The starting design is a minibinder of 65 residues, three helices joined by loops. It is modelled against MraZ, a transcriptional regulator from Alphaproteobacteria. Its long first helix lies along a helix of the target, a later loop runs beside a target strand, and its last helix rests near the end of the target chain. Every structure here, and every verdict on binding, is computed; nothing was measured.

Target sequence: MALFLSTFLNKIDKKGRVSVPATFRSALSNQHFQGIVLYPSLKHPSIEGSGMDRFEKIADGIDDLNPFSEVHDDFTKAIFGQAYQLQFDRDGRIIIPDSLLLHANIKEQMVFVGQGRTFQIWEPLKLKELEIDVLKRVRDKHTSLKIKISDFKDE

Starting design: QEIPPEVLKSLARLAFLIYYEENREDFPPPDDDDDDDPDAGQYDIDDQFTLEEIIEIVRKYGELQ

In silico complex, binder last:
């Protein structure tokens, strides 16, 4: 089972390719499909990613929902209808489909964020906005941090 | 209380993203002529700064708001 750790900034080259982080590719070395599955996040302007084995478990979870429910239909359309299987080229690069880049507002650069058994791809400014929100929520809970960055205004 | 590891990683990412916005020339794009190095132009965000540097970058950014 693949494990995705750490956070990496990568840029699209002149041919529209982007390298998948070396440690992410290494985590997938034991699975048959040498690539990743990407689909748009339901909650954020970001891309969700995994190996094929993990994506199959996500699919199993959706299949366990009531197949006649609106929830099942929404997940099926949003995930299976918009997922892409992207095989690594010889050099470990992929070309991300335009629909995913547009959803995440990605033009030239992206951040791969390891999340354990899955990962995310973010535009740097959008990720910065998320991390600022995290800081605001946790700053007041930690006296040492609150003292050191008390000048960070909430507005 | 000590800062939890997940909060420290979030701060490290935030510090890097702040720094990167103003210092993009320090992180050049991949070289198309080096097709054999798939890791060219890849930067590990989590290991760029010490804790003190992270705090200073975030604090200074907050002052400029």
């Amino acid at each position: 089972m693949a494990l995705f750790l750490s956070t990496f900034l990568n840029k699209i080259d002149k041919k529209g390719r982007v390298s998948v982080p070396a440690t992410f590719r290494s985590a997938l070395s034991n699975q048959h499909f040498q690539g990743i599955v990407l689909y748009p996040s339901l909650k954020h302007p970001s891309i969700e990613g995994s190996g094929m084995d993990r994506f199959e478990k996500i699919a199993d979870g959706i299949d366990d929902l009531n197949p006649f429910s609106e929830v099942h239909d929404d997940f099926t359309k949003a995930i299976f209808g918009q997922a892409y299987q992207l095989q690594f080229d010889r050099d470990g690069r992929i070309i991300i489909p335009d629909s995913l880049l547009l959803h995440a507002n990605i033009k030239e650069q992206m951040v791969f964020v390891g999340q354990g058994r899955t990962f995310q791809i973010w535009e740097p400014l959008k990720l910065k906005e998320l991390e600022i929100d995290v800081l605001k929520r946790v700053r007041d809970k930690h006296t040492s941090l609150k003292i050191k960055i008390s000048d960070f205004k909430d507005e | 209380q000590e800062i939890p590891p997940e909060v420290l990683k979030s701060l490290a990412r935030l510090a890097f993203l702040i720094y990167y916005e103003e210092n993009r020339e320090d992180f050049p794009p991949p070289d198309d002529d080096d097709d054999d190095d798939p890791d060219a132009g890849q930067y590990d965000i989590d290991d760029q700064f010490t804790l003190e540097e992270i705090i200073e970058i975030v604090r200074k950014y907050g002052e400029l708001q």

In helix 1 of the binder, L11, L14 and L17 face the target's helical surface around P124, L127, I132 and L135, while R13 pairs with the target's E131. Y20, near the end of that helix, reaches L9, K11 and Q109. The binder's acidic stretch, D31 to D37, lies near basic target residues such as K14 and R17. Y43 and I45 pair through their backbones with L9 and T7, and helix 3 sits by K148 to F152.

Each variant below is built on the current lead, and replaces it only if predicted to bind better.

## Positions 46 and 59

What consequence does D46S + R59E have for the predicted binding of the binder to the target?

None to speak of; predicted binding is about unchanged, and the current lead stays. D46, in the loop after the strand-pairing residues, touches the target's S6 and hydrogen-bonds to T7. S46 only grazes T7. In helix 3, R59 lies loosely near K148 and I149, and E59 just as loosely near K146 and I147. The hydrogen bonds of D46 may be worth little, although the second replacement could be masking a loss.

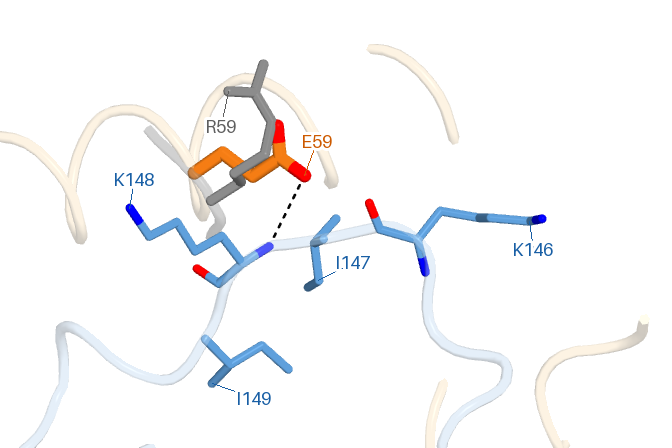
Close-up of R59E, with the old side chain gray, the new one orange and the target's K146, I147, K148 and I149 blue. These views use one predicted model apiece and draw its polar contacts as dashes; some don't hold up in repeat predictions, and the text doesn't count them.

## Positions 4 and 20

Does P4L + Y20M reduce the binder's predicted affinity for the target?

Yes, it reduces it by a large margin. P4, in the loop before helix 1, rests on the target's H142; L4 finds no lasting partner. Y20 touches L9, K11 and Q109 and hydrogen-bonds to the last two, whereas M20 keeps only L9. Methionine is greasy but has no aromatic ring, which may be why it covers less here. P4L could share the blame.

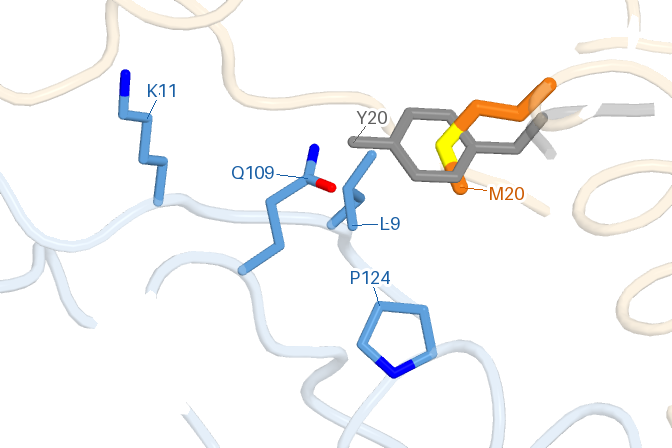
Close-up of Y20M, with the target's L9, K11, Q109 and P124.

## Positions 17 and 38

What does L17N + P38V do to the modelled strength of the complex?

It weakens it greatly. L17, on the target-facing side of helix 1, packs against P124, L127 and K128. P38, in the loop after helix 2, touches D91 and makes a backbone hydrogen bond to S19. The variant's placement on the target is too uncertain to read new contacts from. A likely contributor is polar asparagine facing greasy P124 and L127, but the two replacements are not separated.

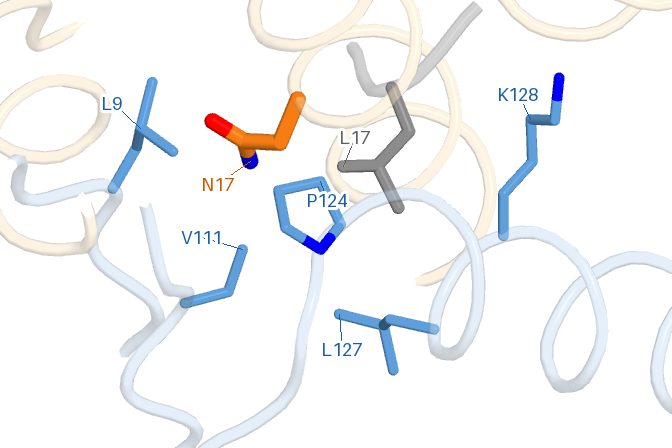
Close-up of L17N, the variant laid onto the earlier design's pose, with the target's L9, V111, P124, L127 and K128.

## Positions 20 and 39

Is Y20G + D39A a predicted upgrade?

No, a steep downgrade. Y20 is the helix 1 residue that covers L9, K11 and Q109. D39, in the loop after helix 2, forms a salt bridge with the target's R25. Again the model gives no dependable placement, so the new contacts are unknown. Glycine has no side chain to cover the strand and alanine no charge to offer R25; either loss, or both, may matter.

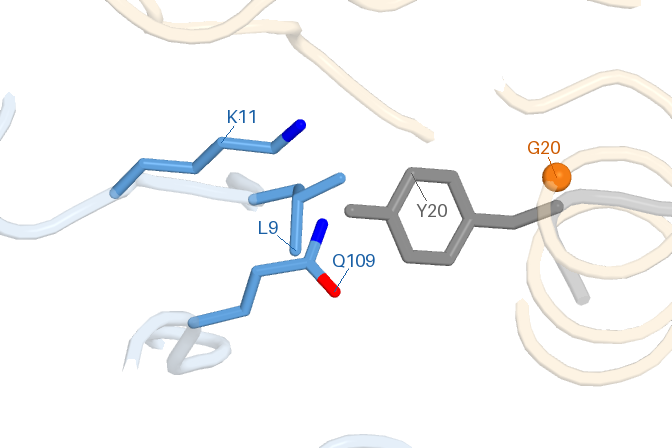
Close-up of Y20G, with the target's L9, K11 and Q109.

## Positions 2, 34 and 35

What consequence does E2L + D34Q + D35E have for predicted binding?

Binding is expected to become weaker. In helix 2, D35 forms a salt bridge with the target's R17. E35 keeps it, adds another with K15, and gains a backbone hydrogen bond to R93. Q34 brushes R93 much as D34 does, and L2 loses a faint touch on H142. These contacts don't account for the drop. One possibility is that D34Q removes a negative charge from a basic neighborhood.

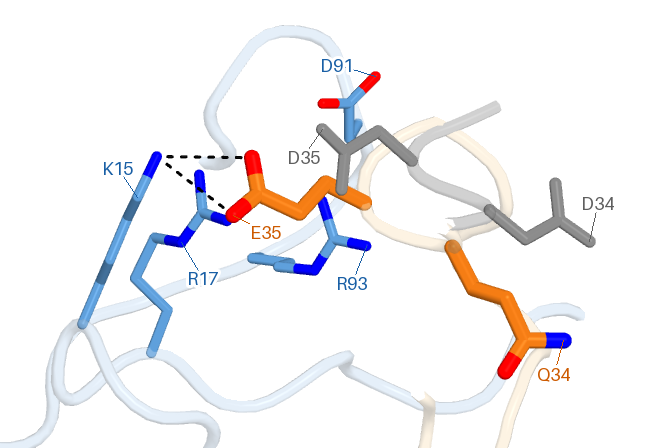
Close-up of D35E and D34Q, with the target's K15, R17, D91 and R93.

## Positions 14 and 63

Does L14Y + E63Y reduce the predicted affinity?

Yes, and severely. L14, in the middle of helix 1, packs on the target's E131 and I132; Y14 packs on K128, I132 and L135 instead. Near the end of helix 3, E63 sits uncomfortably close to D151, another acid, and Y63 lightly meets I132, D151 and F152. So contacts persist and a repulsion goes, yet the prediction falls. Tyrosine's extra bulk may suit the close-packed helix face poorly, though the contacts don't prove it.

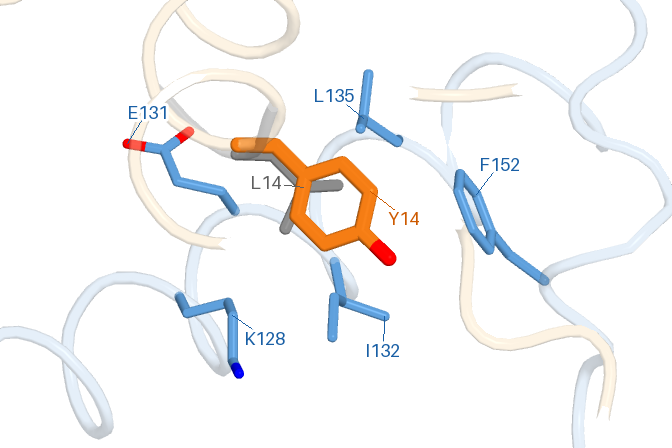
Close-up of L14Y, with the target's K128, E131, I132, L135 and F152.

## Positions 29 and 39

What does P29E + D39E do to the computed strength of the complex?

Nothing notable, so the current lead stays. P29, in the loop before helix 2, rests on the target's K11. E29 still does and adds a salt bridge, but also comes near the acidic E108. E39 keeps the salt bridge that D39 makes with R25. Attraction to K11 may be offset by repulsion from E108, and at position 39 the longer acid seems to serve as well.

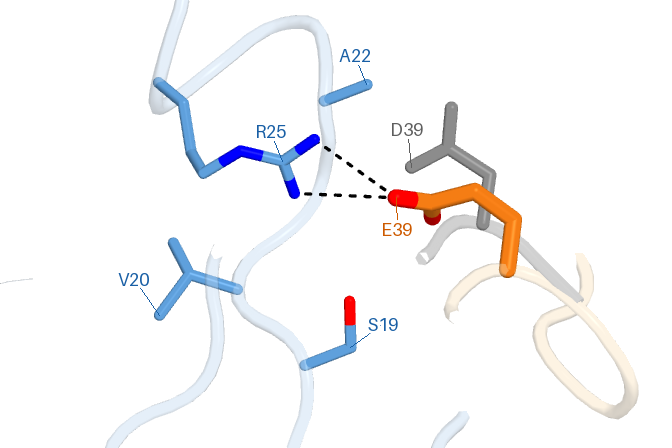
Close-up of D39E, with the target's S19, V20, A22 and R25.

## Positions 20, 46 and 55

Is Y20F + D46E + I55L a predicted upgrade?

Yes, an upgrade, and all three replacements carry forward into the new current lead. F20 gives up the hydrogen bonds of Y20 to K11 and Q109 but still packs on L9 and Q109. E46, in its loop, hydrogen-bonds to S6 and T7 and packs on both. L55, in helix 3, loses the touch I55 has on K148. Phenylalanine may be easier to bury because it has no hydroxyl to satisfy, but the gain can't be assigned to any one replacement.

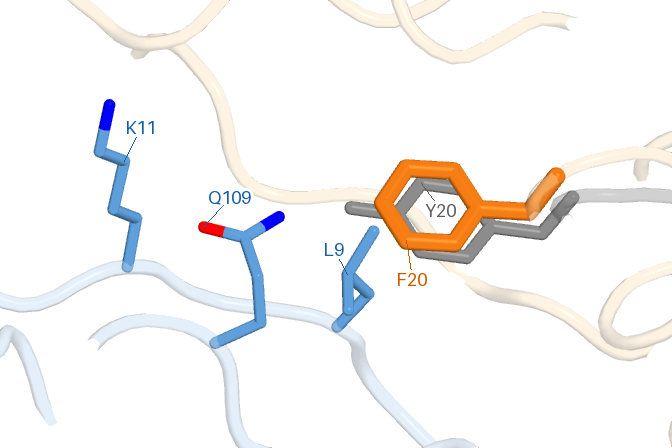
Close-up of Y20F, with the target's L9, K11 and Q109.

## Positions 2, 21 and 45

What consequence does E2Q + E21A + I45A have for predicted binding?

Binding becomes far weaker in the prediction. E21, late in helix 1, packs on the target's L125 and forms a salt bridge with K128; A21 barely meets either. I45 pairs by backbone with T7 and packs on T7 and L9. A45 keeps the pairing but loses L9. E2 only grazes K148, and Q2 does no more. Alanine is probably too small to replace either larger side chain, but the variant doesn't show which loss costs most.

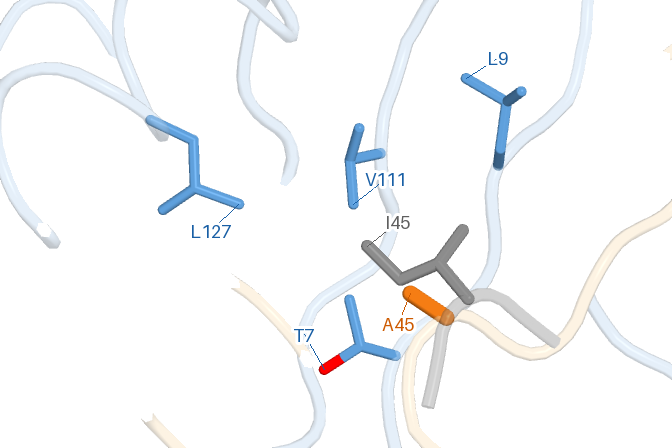
Close-up of I45A, with the target's T7, L9, V111 and L127.

## Positions 3, 46 and 59

Does I3V + E46D + R59F reduce the predicted affinity?

Yes, by a wide margin. I3, in the first loop, rests on the target's K148; E46 hydrogen-bonds to S6 and T7; R59, in helix 3, only skims D151. No trustworthy placement emerges for the variant, so its contacts can't explain the fall. D46 is the starting residue and served in the earlier lead, so it is unlikely to be the whole cause. I3V and R59F remain suspects, unseparated.

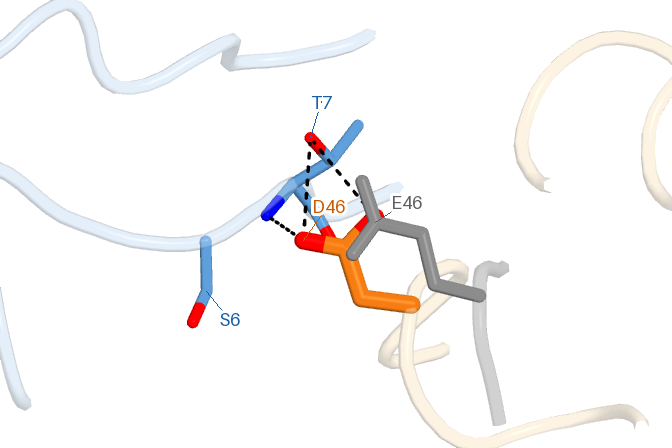
Close-up of E46D, with the target's S6 and T7.

## Positions 16, 59 and 65

What does F16N + R59L + Q65F do to the modelled strength of the complex?

It weakens it greatly. In helix 1, F16 packs on the target's L9, a contact N16 loses. Toward the binder's other end, L59 gains I149, F152 and K153, while F65 reaches R139 and I149 and makes a backbone hydrogen bond to K153. These greasy additions don't rescue the prediction. Losing an aromatic ring from greasy L9 is a plausible cost, though the three replacements come together.

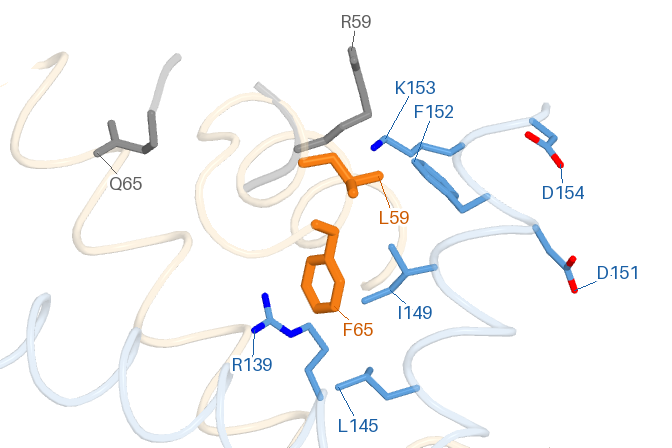
Close-up of R59L and Q65F, with the target's R139, L145, I149, D151, F152, K153 and D154.

## Positions 24, 35 and 63

Is R24Q + D35N + E63Q a predicted upgrade?

No, more of a sidegrade. D35, in helix 2, forms salt bridges with the target's R17 and R93 but lies near the acidic D91; N35 makes no steady contact. Meanwhile Q24, just past helix 1, gains a hydrogen bond to Q109, and Q63, in helix 3, gains one to D151. The new polar contacts may compensate for the lost charge pairs. The current lead stays.

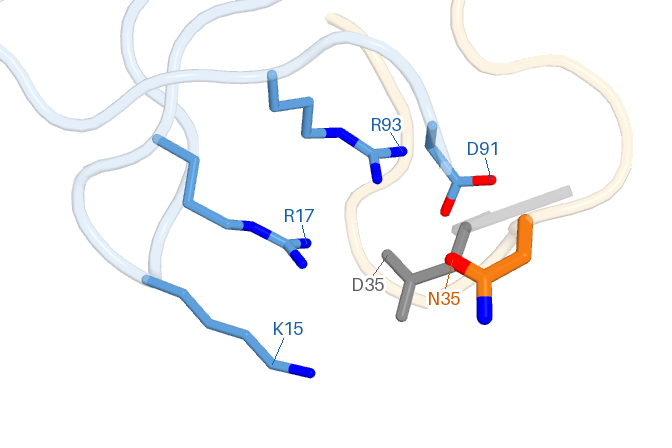
Close-up of D35N, with the target's K15, R17, D91 and R93.

## Positions 30 and 63

What consequence does P30A + E63R have for predicted binding?

Binding is predicted to become stronger, and both replacements join the current lead. P30, in the loop before helix 2, has no steady contact, while A30 packs on the target's K11 and D13. Nearby, F27 now packs on L9, and D34 forms a salt bridge with K11. In helix 3, E63 only brushes D151, whereas R63 forms a salt bridge with it. Opposite charges there may help, but the loop shifts too, so credit stays shared.

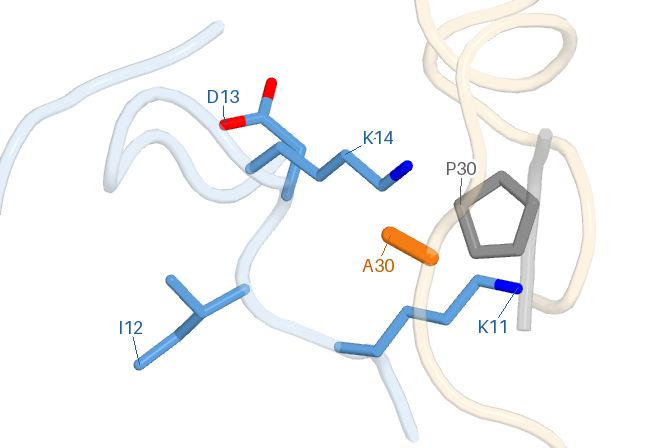
Close-up of P30A, the old binder laid onto the new pose, with the target's K11, I12, D13 and K14.

## Positions 20 and 63

Does F20Y + R63E reduce the predicted affinity?

No, it leaves it about as it is. Both positions return to their starting residues. Y20 packs on L9, Q109 and P124 as F20 does, and adds L125. E63 gives up the salt bridge with D151 and merely brushes it. At position 20 the aromatic ring probably matters more than the hydroxyl, and the salt bridge at D151 may be worth little by itself.

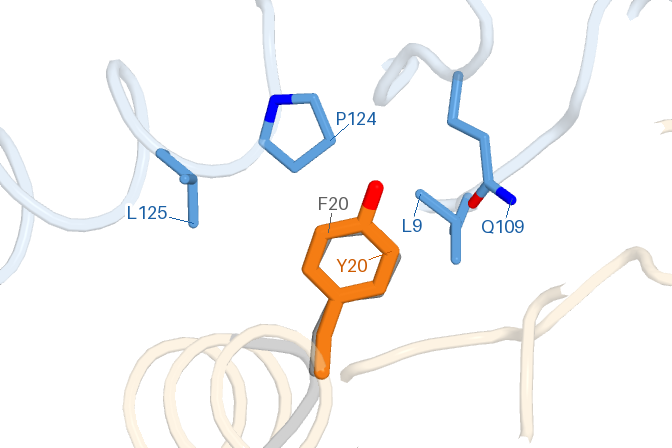
Close-up of F20Y, with the target's L9, Q109, P124 and L125.

## Positions 53 and 59

What does E53Q + R59E do to the computed strength of the complex?

Nothing notable. Position 53, in helix 3, has no steady contact with either residue. The side chain of R59 hydrogen-bonds to the backbone of the target's K148, and E59 does not. V58 and Y61 also lose F152, and R63 loses its salt bridge with D151. That the prediction holds suggests these helix 3 contacts are helpful rather than essential.

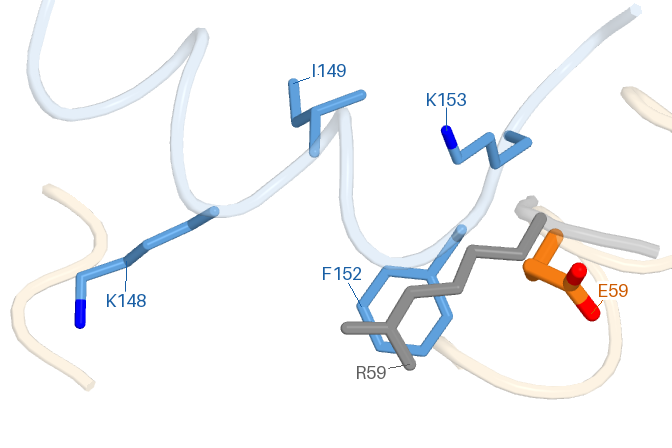
Close-up of R59E, with the target's K148, I149, F152 and K153.

## Positions 1, 7 and 65

Is Q1N + V7W + Q65E a predicted upgrade?

No, a downgrade. V7, at the start of helix 1, packs on the target's V138, and so does W7. Q1 loses its touch on S144 as N1, and E65 loses a faint one on K153. The salt bridge of R63 with D151 goes too, but the previous variant spares the prediction despite that loss. Tryptophan's much larger ring may crowd the spot, though the contacts leave this open.

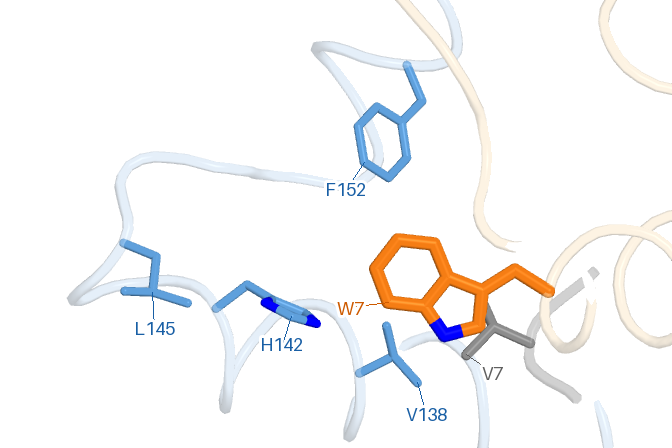
Close-up of V7W, with the target's V138, H142, L145 and F152.

## Positions 1 and 59

What consequence does Q1G + R59E have for predicted binding?

None; predicted binding is about the same. Q1, at the very start of the chain, touches the target's S144, and G1 does not. E59 again loses the hydrogen bond to the backbone of K148, and R63 again lets go of D151. The chain end probably contributes little, since removing its side chain costs nothing visible.

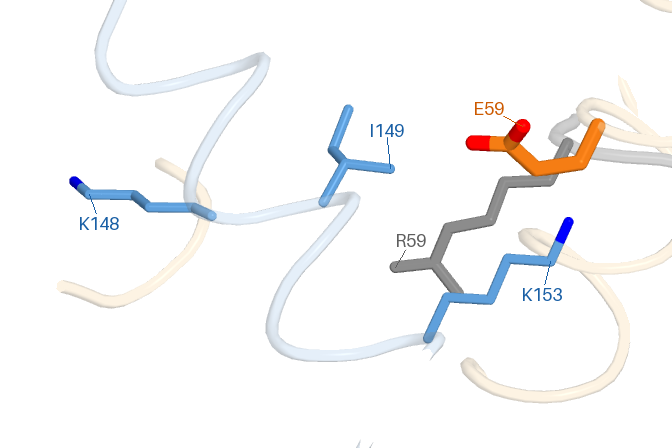
Close-up of R59E, with the target's K148, I149 and K153.

## Positions 21, 35 and 62

Does E21Y + D35Q + G62N reduce the predicted affinity?

Yes, it reduces it. Y21 packs on the target's P124 and L125 and hydrogen-bonds to E123 and the backbone of L125, but the salt bridge of E21 with K128 is gone. Q35 keeps a backbone hydrogen bond to R93 and loses salt bridges with K15 and R17. N62, in helix 3, gains a hydrogen bond to the backbone of I149. Losing two negative charges beside basic residues may outweigh the new contacts.

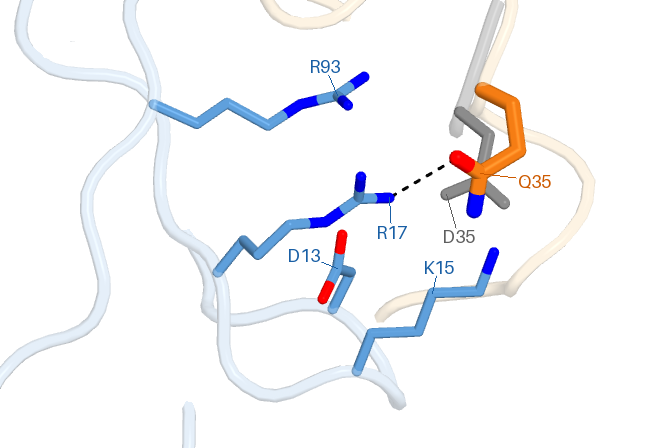
Close-up of D35Q, with the target's D13, K15, R17 and R93.

## Where the design ends up

The best design overall is the current lead formed with P30A + E63R. It differs from the start by Y20F + P30A + D46E + I55L + E63R, and is predicted to bind far better.

Final design: QEIPPEVLKSLARLAFLIYFEENREDFPPADDDDDDDPDAGQYDIEDQFTLEEILEIVRKYGRLQ

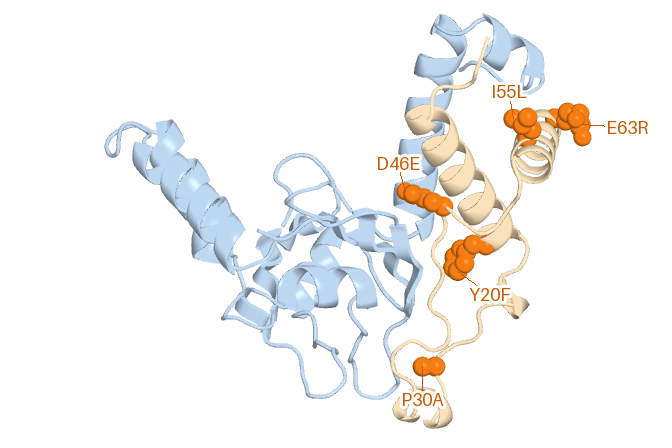
The whole final complex, target pale blue and binder pale orange, with the side chains that differ from the start as orange spheres.

## What this target wants from a binder

The predictions favor a greasy helix 1 against the target's helical surface. L14 and L17 look best left as leucine, since variants with tyrosine or asparagine there fall sharply, though always alongside another replacement. Positions 16 and 20 meet L9 and appear to want an aromatic ring; at 20, phenylalanine and tyrosine both serve, while variants with methionine or glycine do badly.

Beside the strand, I45 seems to need its bulk as well as its backbone pairing. Position 46 is forgiving: aspartate, serine and glutamate all appear in variants that hold up.

Acids suit the basic patches: E21 by K128, D35 by K15 and R17, and D39 or glutamate by R25. The evidence at 35 is mixed, because asparagine passes in one combination while glutamine and even glutamate sit in weaker ones.

Helix 3 looks more tolerant. Arginine at 63 can pair with D151, yet glutamate does about as well in one variant, and position 59 repeatedly accepts glutamate. Greasy replacements at 59 appear only in variants that fall sharply, so they are a risk, not a proven fault.

Above all, avoid polar or tiny residues where the binder covers greasy surface, and don't assume that more contacts mean stronger predicted binding.